# Mutations in a nanobody against a Cytophagia Arm DNA-binding domain-containing protein

Target sequence: MKITTYNRMEVLFRLRTARANDKKATIYCRCTVDGARGPEKSLNIHINKCEWNARQQQVASKDTMAAKTINIRLKEIGLSFDNAYLQLYQIGQDVTPQKLIAMVFGQPEKKLLDKAYRLFMSGL

Starting nanobody sequence: QVQLVETGGGLVQPGGSLKLSCAASGSISSFDYLGWYRQAPGKQRELVATMLNGGYTDSEDSVKGRFTISRDNAKNTVYLQMNSLKPEDTAVYYCNAGRIIGGALEYWGQGTQVTVSS

In silico complex, binder last:
Amino acid sequence: MKITTYNRMEVLFRLRTARANDKKATIYCRCTVDGARGPEKSLNIHINKCEWNARQQQVASKDTMAAKTINIRLKEIGLSFDNAYLQLYQIGQDVTPQKLIAMVFGQPEKKLLDKAYRLFMSGL
Amino acid sequence: QVQLVETGGGLVQPGGSLKLSCAASGSISSFDYLGWYRQAPGKQRELVATMLNGGYTDSEDSVKGRFTISRDNAKNTVYLQMNSLKPEDTAVYYCNAGRIIGGALEYWGQGTQVTVSS
């Protein structure tokens, strides 16, 4: 199978704090396509800053269910961006960070599909 | 406030099977993770099996293929099916559940003893 080279997409997880010197931070997600940065999206996951490994893009290893769950979720989000990218490419639409974030986290396009699905099922 | 209660532990011969249950006092659909730890005498507590809210499951290498985690949302219960039990599986097994989204919440059961006699 031959896969055509796609636009350069990068997904980055970053910590943000509500206040300076907080020990805890929230994990945010940002998508970049060909140097164009999309909006940051909160994952609403709160961790101690010392637990974060920015180079590896994950919570530093502790053998706890919470840490494993966070790291699995970060990996799943990354895969969701890959899938969203391939879907846009396959149907010939432009790939932008805004579209990718909407597909991975968004409600507007999902709401429209859910609404159309419900109307279809009610007509049967 | 959610309470977790483990049942199903006991004495079993090597090669035998047990099914542990963890009944929750509230809905388990709101948790981001559900699962089991165990602690053998004189050892640190170790993770055994994990279930994410989306249905993804995983287990420790030493029990993979022998232990299966599952759940019944209608009964608010998570299970651990333990097959081909070995003496080294002897431990107190703890149910654990929590959320990573919207603030950290974590609940523990009091544990159930599993003893695999040699």
């Amino acid at each position: 199978m031959k896969i055509t080279t796609y636009n350069r997409m990068e997904v980055l997880f970053r910590l943000r704090t509500a206040r300076a010197n907080d020990k805890k931070a929230t994990i945010y997600c940002r998508c970049t396509v060909d140097g164009a940065r999309g909006p940051e999206k909160s994952l609403n996951i709160h961790i101690n800053k010392c637990e974060w490994n920015a180079r590896q893009q994950q919570v530093a290893s502790k053998d706890t269910m919470a840490a494993k769950t966070i790291n699995i979720r970060l990996k799943e989000i990354g895969l969701s961006f890959d899938n969203a990218y391939l879907q846009l490419y396959q149907i010939g639409q432009d790939v932008t960070p805004q579209k990718l974030i909407a597909m991975v986290f968004g409600q507007p396009e999902k709401k429209l599909l859910d609404k159309a699905y419900r109307l279809f099922m009610s007509g049967l | 406030q959610v309470q977790l209660v483990e049942t199903g532990g006991g004495l079993v011969q090597p090669g035998g099977s047990l099914k542990l249950s963890c009944a929750a006092s509230g809905s388990i659909s709101s948790f981001d993770y559900l699962g089991w730890y165990r602690q053998a005498p004189g050892k640190q507590r170790e993770l055994v099996a994990t279930m994410l809210n989306g249905g993804y499951t995983d287990s420790e290498d030493s029990v993979k293929g022998r232990f299966t985690i599952s759940r019944d949302n209608a009964k608010n219960t998570v299970y651990l099916q333990m097959n081909s039990l070995k003496p080294e599986d002897t431990a107190v097994y703890y149910c654990n559940a929590g959320r990573i989204i919207g603030g950290a919440l974590e609940y523990w059961g009091q544990g159930t003893q599993v003893t695999v006699s040699s």

The site on the target combines a helical stretch, from Met65 to Arg73, with a loop and strand running from Leu43 to His46. Nanobody residues Tyr33, Tyr37, Leu47, Thr50 and Asn96 surround the target's Met65, while CDR2 lies against Thr69 and Ile72, and CDR3 reaches Asn44 and Ile45. All structures and binding outcomes here come from computational prediction, not measurement.

Numbering is sequential along each chain. Every mutation is in the nanobody, and each candidate is compared with the parent sequence, the best design up to that point.

## Asp32 to Phe and Gly103 to Tyr

Mutating Asp32 to Phe in CDR1 and Gly103 to Tyr in CDR3 gives a far poorer predicted binder. The original residues only graze the target's Thr69 and His46, respectively, and the candidate has no reliable pose. Either new ring could disturb its loop.

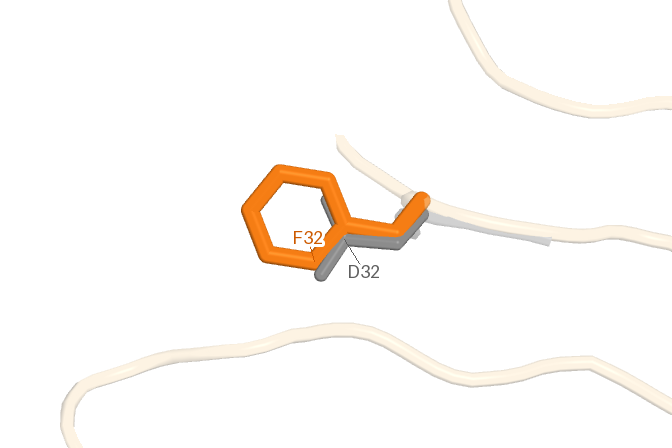
Asp32 to Phe, overlaid on the parent's pose, with the old side chain gray, the new one orange and no target residue (blue in these close-ups) near enough to draw. Here and below, any dashes link polar atoms that lie close in one sampled model; the text goes by what most predictions agree on, which may be fewer bonds.

## Gly102 to Ile

Gly102 to Ile, in CDR3, leaves predicted binding about the same, and the parent sequence stays. Both residues form a backbone-to-backbone hydrogen bond with the target's Asn44, an interaction that needs no particular side chain.

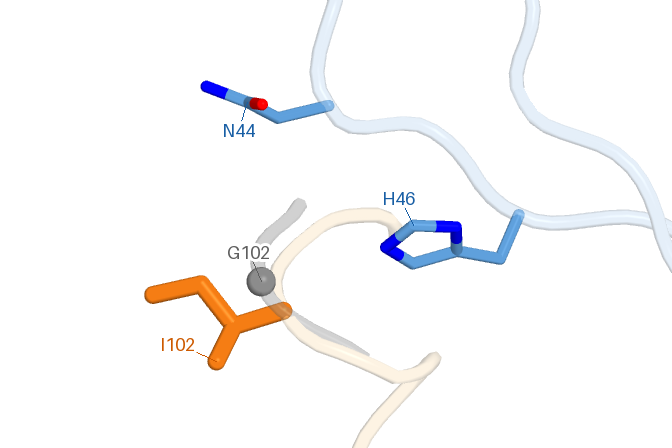
Gly102 to Ile, with target residues Asn44 and His46.

## Ile100 to Trp

With Ile100 mutated to Trp, the candidate is a poorer predicted binder. This CDR3 isoleucine nestles against the target's Ile45, Thr69 and Ile70, whereas tryptophan yields no dependable pose. The large, rigid indole probably fits that space badly.

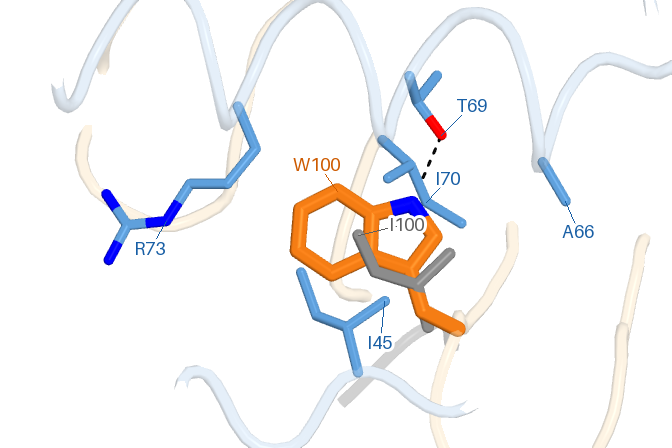
Ile100 to Trp, with target residues Ile45, Ala66, Thr69, Ile70 and Arg73.

## Ile101 to Val

Ile101 to Val produces a better predicted binder, which becomes the parent sequence. Both side chains rest against the target's Asn44, so the contacts do not explain the gain. Valine keeps the branched shape with one carbon fewer, which may suit this polar neighbor.

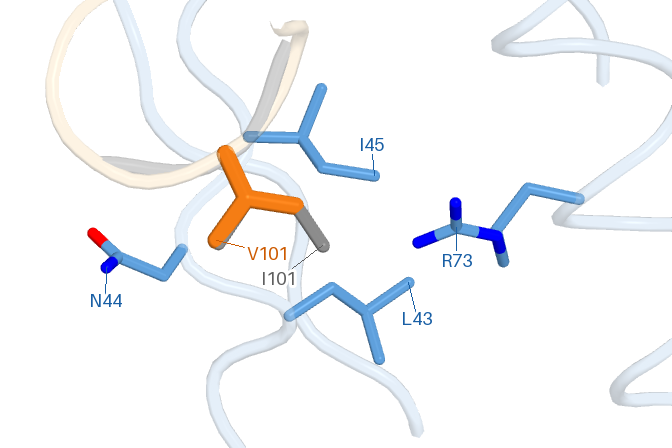
Ile101 to Val, with target residues Leu43, Asn44, Ile45 and Arg73.

## Tyr33 to Met and Leu34 to Ile

The CDR1 pair Tyr33 to Met and Leu34 to Ile makes a poorer predicted binder. Methionine retains tyrosine's contacts with the target's Met65, Ala66 and Thr69, and position 34 still only brushes Met65. Elsewhere, Ile100 loses a contact that it makes with the target's Arg73 in the parent. A flexible chain may cover the helix less well than a ring, although the two mutations cannot be separated.

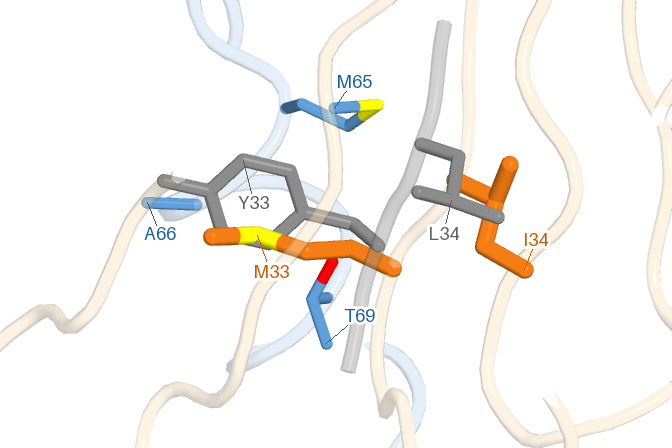
Tyr33 to Met and Leu34 to Ile, with target residues Met65, Ala66 and Thr69.

## Leu52 to Val and Tyr56 to His

Leu52 to Val and Tyr56 to His, both in CDR2, give a better predicted binder and are carried forward. Position 52 still lies against the target's Thr69 and Ile72, and position 56 against Ile72. Smaller side chains may settle more easily on the helix, but neither can be credited alone. The Ile100 contact with the target's Arg73 disappears here too, so it seems dispensable.

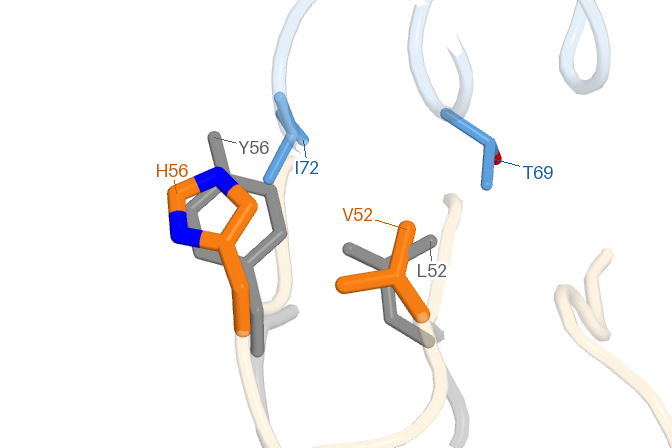
Leu52 to Val and Tyr56 to His, with target residues Thr69 and Ile72.

## Phe31 to Leu and Thr57 to Ala

A poorer predicted binder results from Phe31 to Leu in CDR1 with Thr57 to Ala in CDR2. Neither position touches the target consistently, before or after, so the contacts offer no explanation.

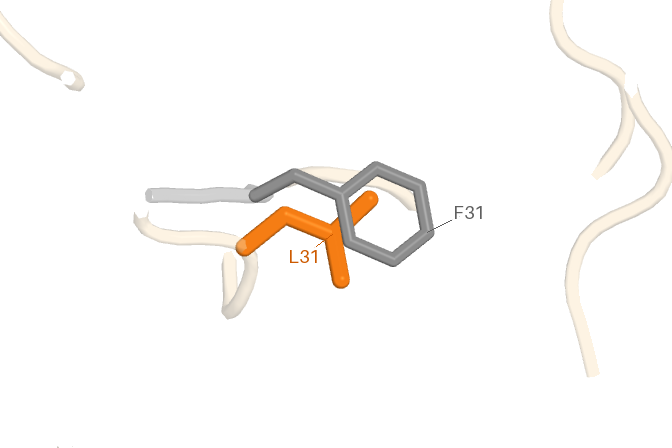
Phe31 to Leu, with no target residue near enough to draw.

## Tyr33 to Phe and Asp58 to Asn

The candidate carrying Tyr33 to Phe and Asp58 to Asn is a much poorer predicted binder. In the parent, Tyr33 covers the target's Met65, Ala66 and Thr69, and Asp58 in CDR2 forms a salt bridge with the target's Lys68. The candidate lacks a trustworthy pose, and the missing hydroxyl, the missing charge or both could be responsible.

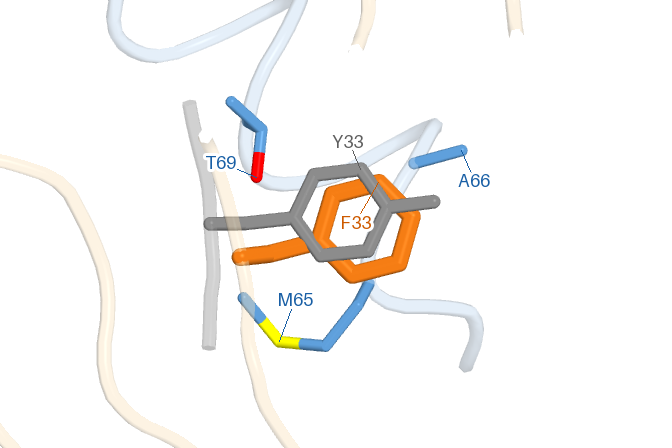
Tyr33 to Phe, with target residues Met65, Ala66 and Thr69.

## Tyr33 to Arg

Tyr33 to Arg alone makes the nanobody a far poorer predicted binder. No convincing pose remains once the ring leaves the target's Met65, Ala66 and Thr69. That patch is uncharged and largely nonpolar, so it likely offers little to a positively charged side chain.

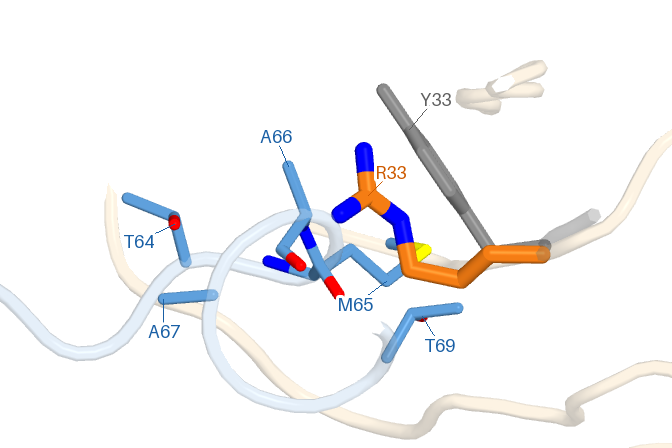
Tyr33 to Arg, overlaid on the parent's pose, with target residues Thr64, Met65, Ala66, Ala67 and Thr69.

## Gly35 to Leu and Val52 to Ser

Combining Gly35 to Leu with Val52 to Ser gives a much poorer predicted binder, whose placement on the target is uncertain. Gly35 in CDR1 lies at the fringe of the target's Met65, where leucine could cause crowding. Serine, meanwhile, removes nonpolar surface that valine sets against the target's Thr69 and Ile72. Either effect could account for the result.

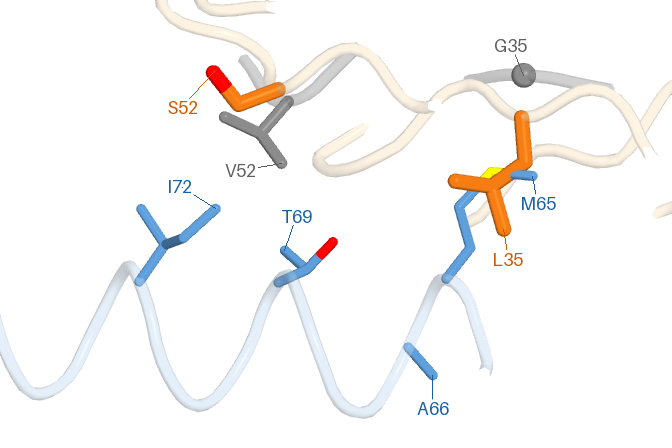
Gly35 to Leu and Val52 to Ser, overlaid on the parent's pose, with target residues Met65, Ala66, Thr69 and Ile72.

## Thr50 to Ser and Gly102 to Ala

Thr50 to Ser with Gly102 to Ala is a poorer predicted binder. Ser50 in CDR2 still touches the target's Met65 and adds a hydrogen bond to Lys68, while Ala102 keeps the backbone bond to Asn44. The nanobody's Asn53 gains contact with the target's Glu76, but its Asn96 loses Met65. Since position 102 tolerates isoleucine, looser packing around Met65 without threonine's methyl group is a plausible, unproven cause.

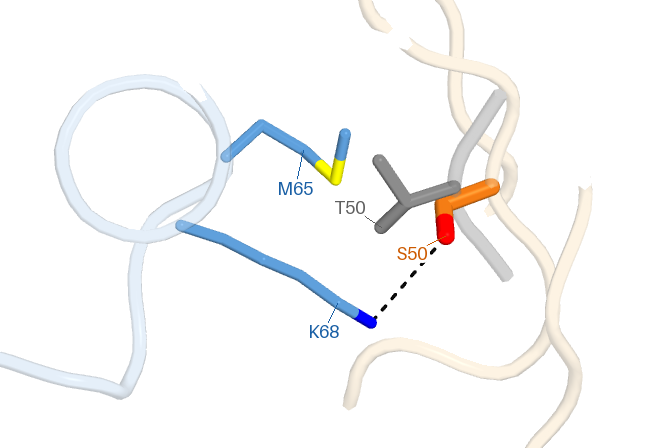
Thr50 to Ser, with target residues Met65 and Lys68.

## Thr57 to Ala

On its own, Thr57 to Ala yields a poorer predicted binder, so it could account for the earlier result alongside Phe31 to Leu. Neither threonine nor alanine makes lasting contact with the target. Threonine favors extended backbones and may help position its interface neighbors, His56 and Asp58.

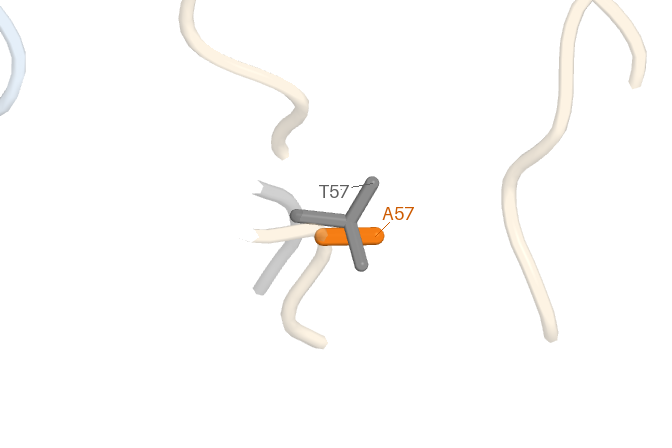
Thr57 to Ala, with no target residue near enough to draw.

## Tyr33 to Ala and His56 to Tyr

Mutating Tyr33 to Ala and His56 to Tyr leaves a far poorer predicted binder with no well-defined pose. Tyrosine at 56 already sits against the target's Ile72 in the starting design. Suspicion therefore falls on alanine, which is probably too short to cover the target's Met65, Ala66 and Thr69, though this candidate does not isolate it.

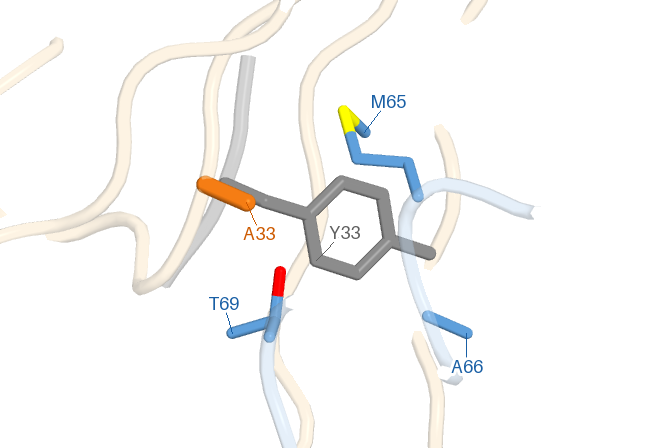
Tyr33 to Ala, with target residues Met65, Ala66 and Thr69.

## Phe31 to Leu and Gly103 to Arg

Phe31 to Leu with Gly103 to Arg is a better predicted binder, and both mutations enter the parent sequence. Position 31 still has no persistent target contact, and Arg103 has none either, where glycine grazed the target's His46. The contacts leave the gain unexplained, and neither mutation is tested alone.

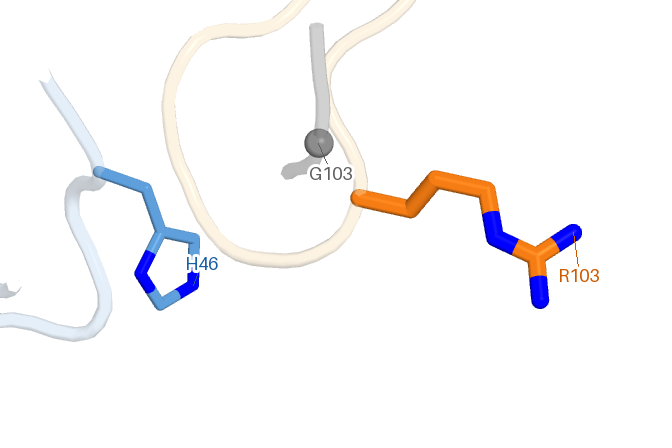
Gly103 to Arg, with target residue His46.

## Ile100 to Asp

Ile100 to Asp turns the parent into a far poorer predicted binder. Isoleucine now contacts the target's Ile45, Ala66, Thr69 and Ile70, while aspartate supports no reliable pose. Burying a carboxylate among these mostly nonpolar residues is likely costly, even with the target's Arg73 nearby.

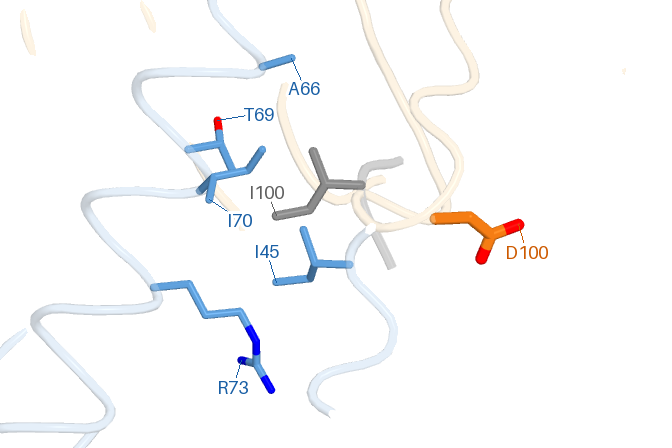
Ile100 to Asp, overlaid on the parent's pose, with target residues Ile45, Ala66, Thr69, Ile70 and Arg73.

## Val52 to Pro and Ile100 to Phe

Together, Val52 to Pro and Ile100 to Phe make a much poorer predicted binder. Pro52 gives up valine's contacts with the target's Thr69 and Ile72, and the salt bridge from Asp58 to the target's Lys68 is lost, suggesting a distorted CDR2. Phe100 keeps the target's Ile45, Thr69 and Ile70 but trades Ala66 for Arg73. Each mutation's share is unknown.

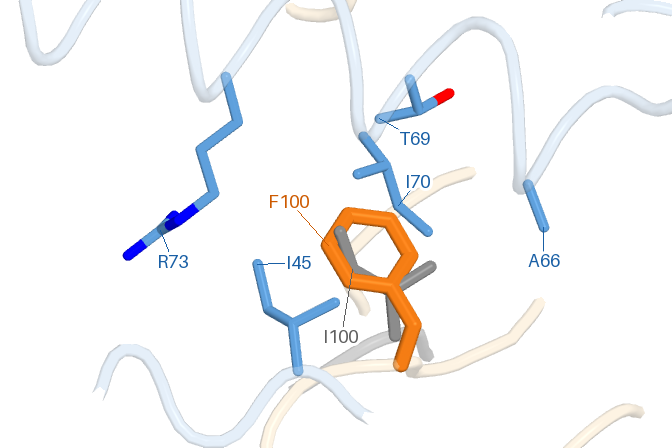
Ile100 to Phe, with target residues Ile45, Ala66, Thr69, Ile70 and Arg73.

## Asn96 to Ser

Asn96 to Ser, at the base of CDR3, is neither a clearly better nor a clearly poorer predicted binder, and the parent sequence is kept. Both small polar residues touch the target's Met65, so the amide appears unnecessary.

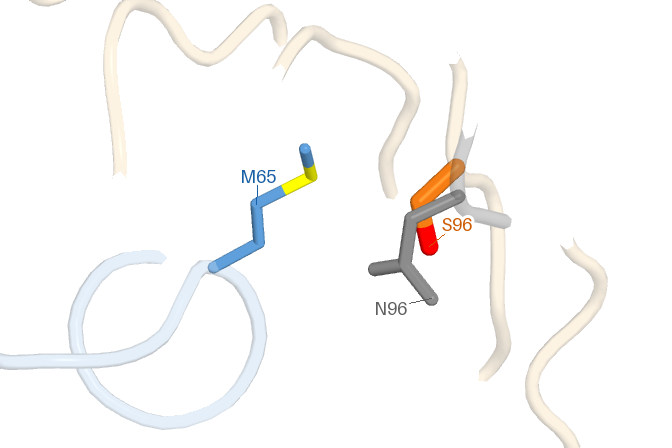
Asn96 to Ser, with target residue Met65.

## The resulting design

The best design carries Phe31 to Leu, Leu52 to Val, Tyr56 to His, Ile101 to Val and Gly103 to Arg. It is a far better predicted binder than the starting nanobody, although its modelled interface is only moderately confident.

Final nanobody sequence: QVQLVETGGGLVQPGGSLKLSCAASGSISSLDYLGWYRQAPGKQRELVATMVNGGHTDSEDSVKGRFTISRDNAKNTVYLQMNSLKPEDTAVYYCNAGRIVGRALEYWGQGTQVTVSS

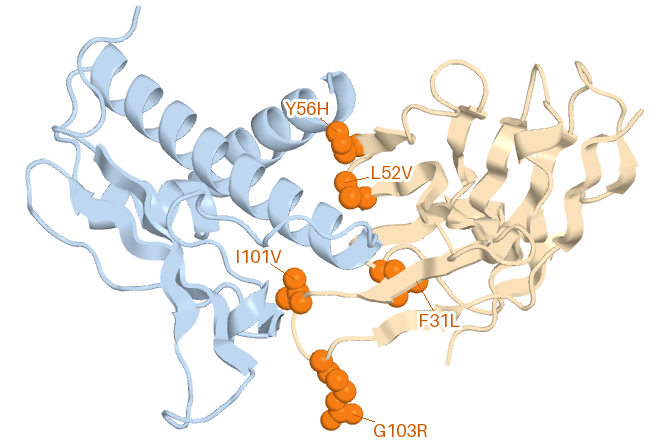
The final complex, with the target pale blue, the nanobody pale orange and side chains that differ from the start as orange spheres.

## What the predictions favor at this site

The predictions favor enclosing the target's Met65 with the nanobody's Tyr33, Tyr37, Leu47, Thr50 and a small polar residue at 96, with Tyr37 also hydrogen bonding to the Met65 backbone. Every candidate replacing Tyr33 fares worse, though only arginine is tested alone.

Further along the helix, the favored pairing is compact Val52 and His56 against the target's Ile72. Asp58 and framework Glu60 form salt bridges with the target's Lys68, although Glu60 also lies near the like-charged Asp63.

In CDR3, the predictions favor a branched, nonpolar isoleucine at 100 between the target's Ile45 and its helix, valine at 101 against Asn44, and a backbone hydrogen bond from 102 that tolerates different side chains. Thr57 and the pairing of Leu31 with Arg103 are favored despite making no steady contact.

The clearest changes to avoid are arginine at 33, aspartate or tryptophan at 100, and alanine at 57. Serine or proline at 52, leucine at 35, aromatic rings at 32 and 103, and loss of the charge at 58 are also suspect, but that evidence comes only from paired mutations.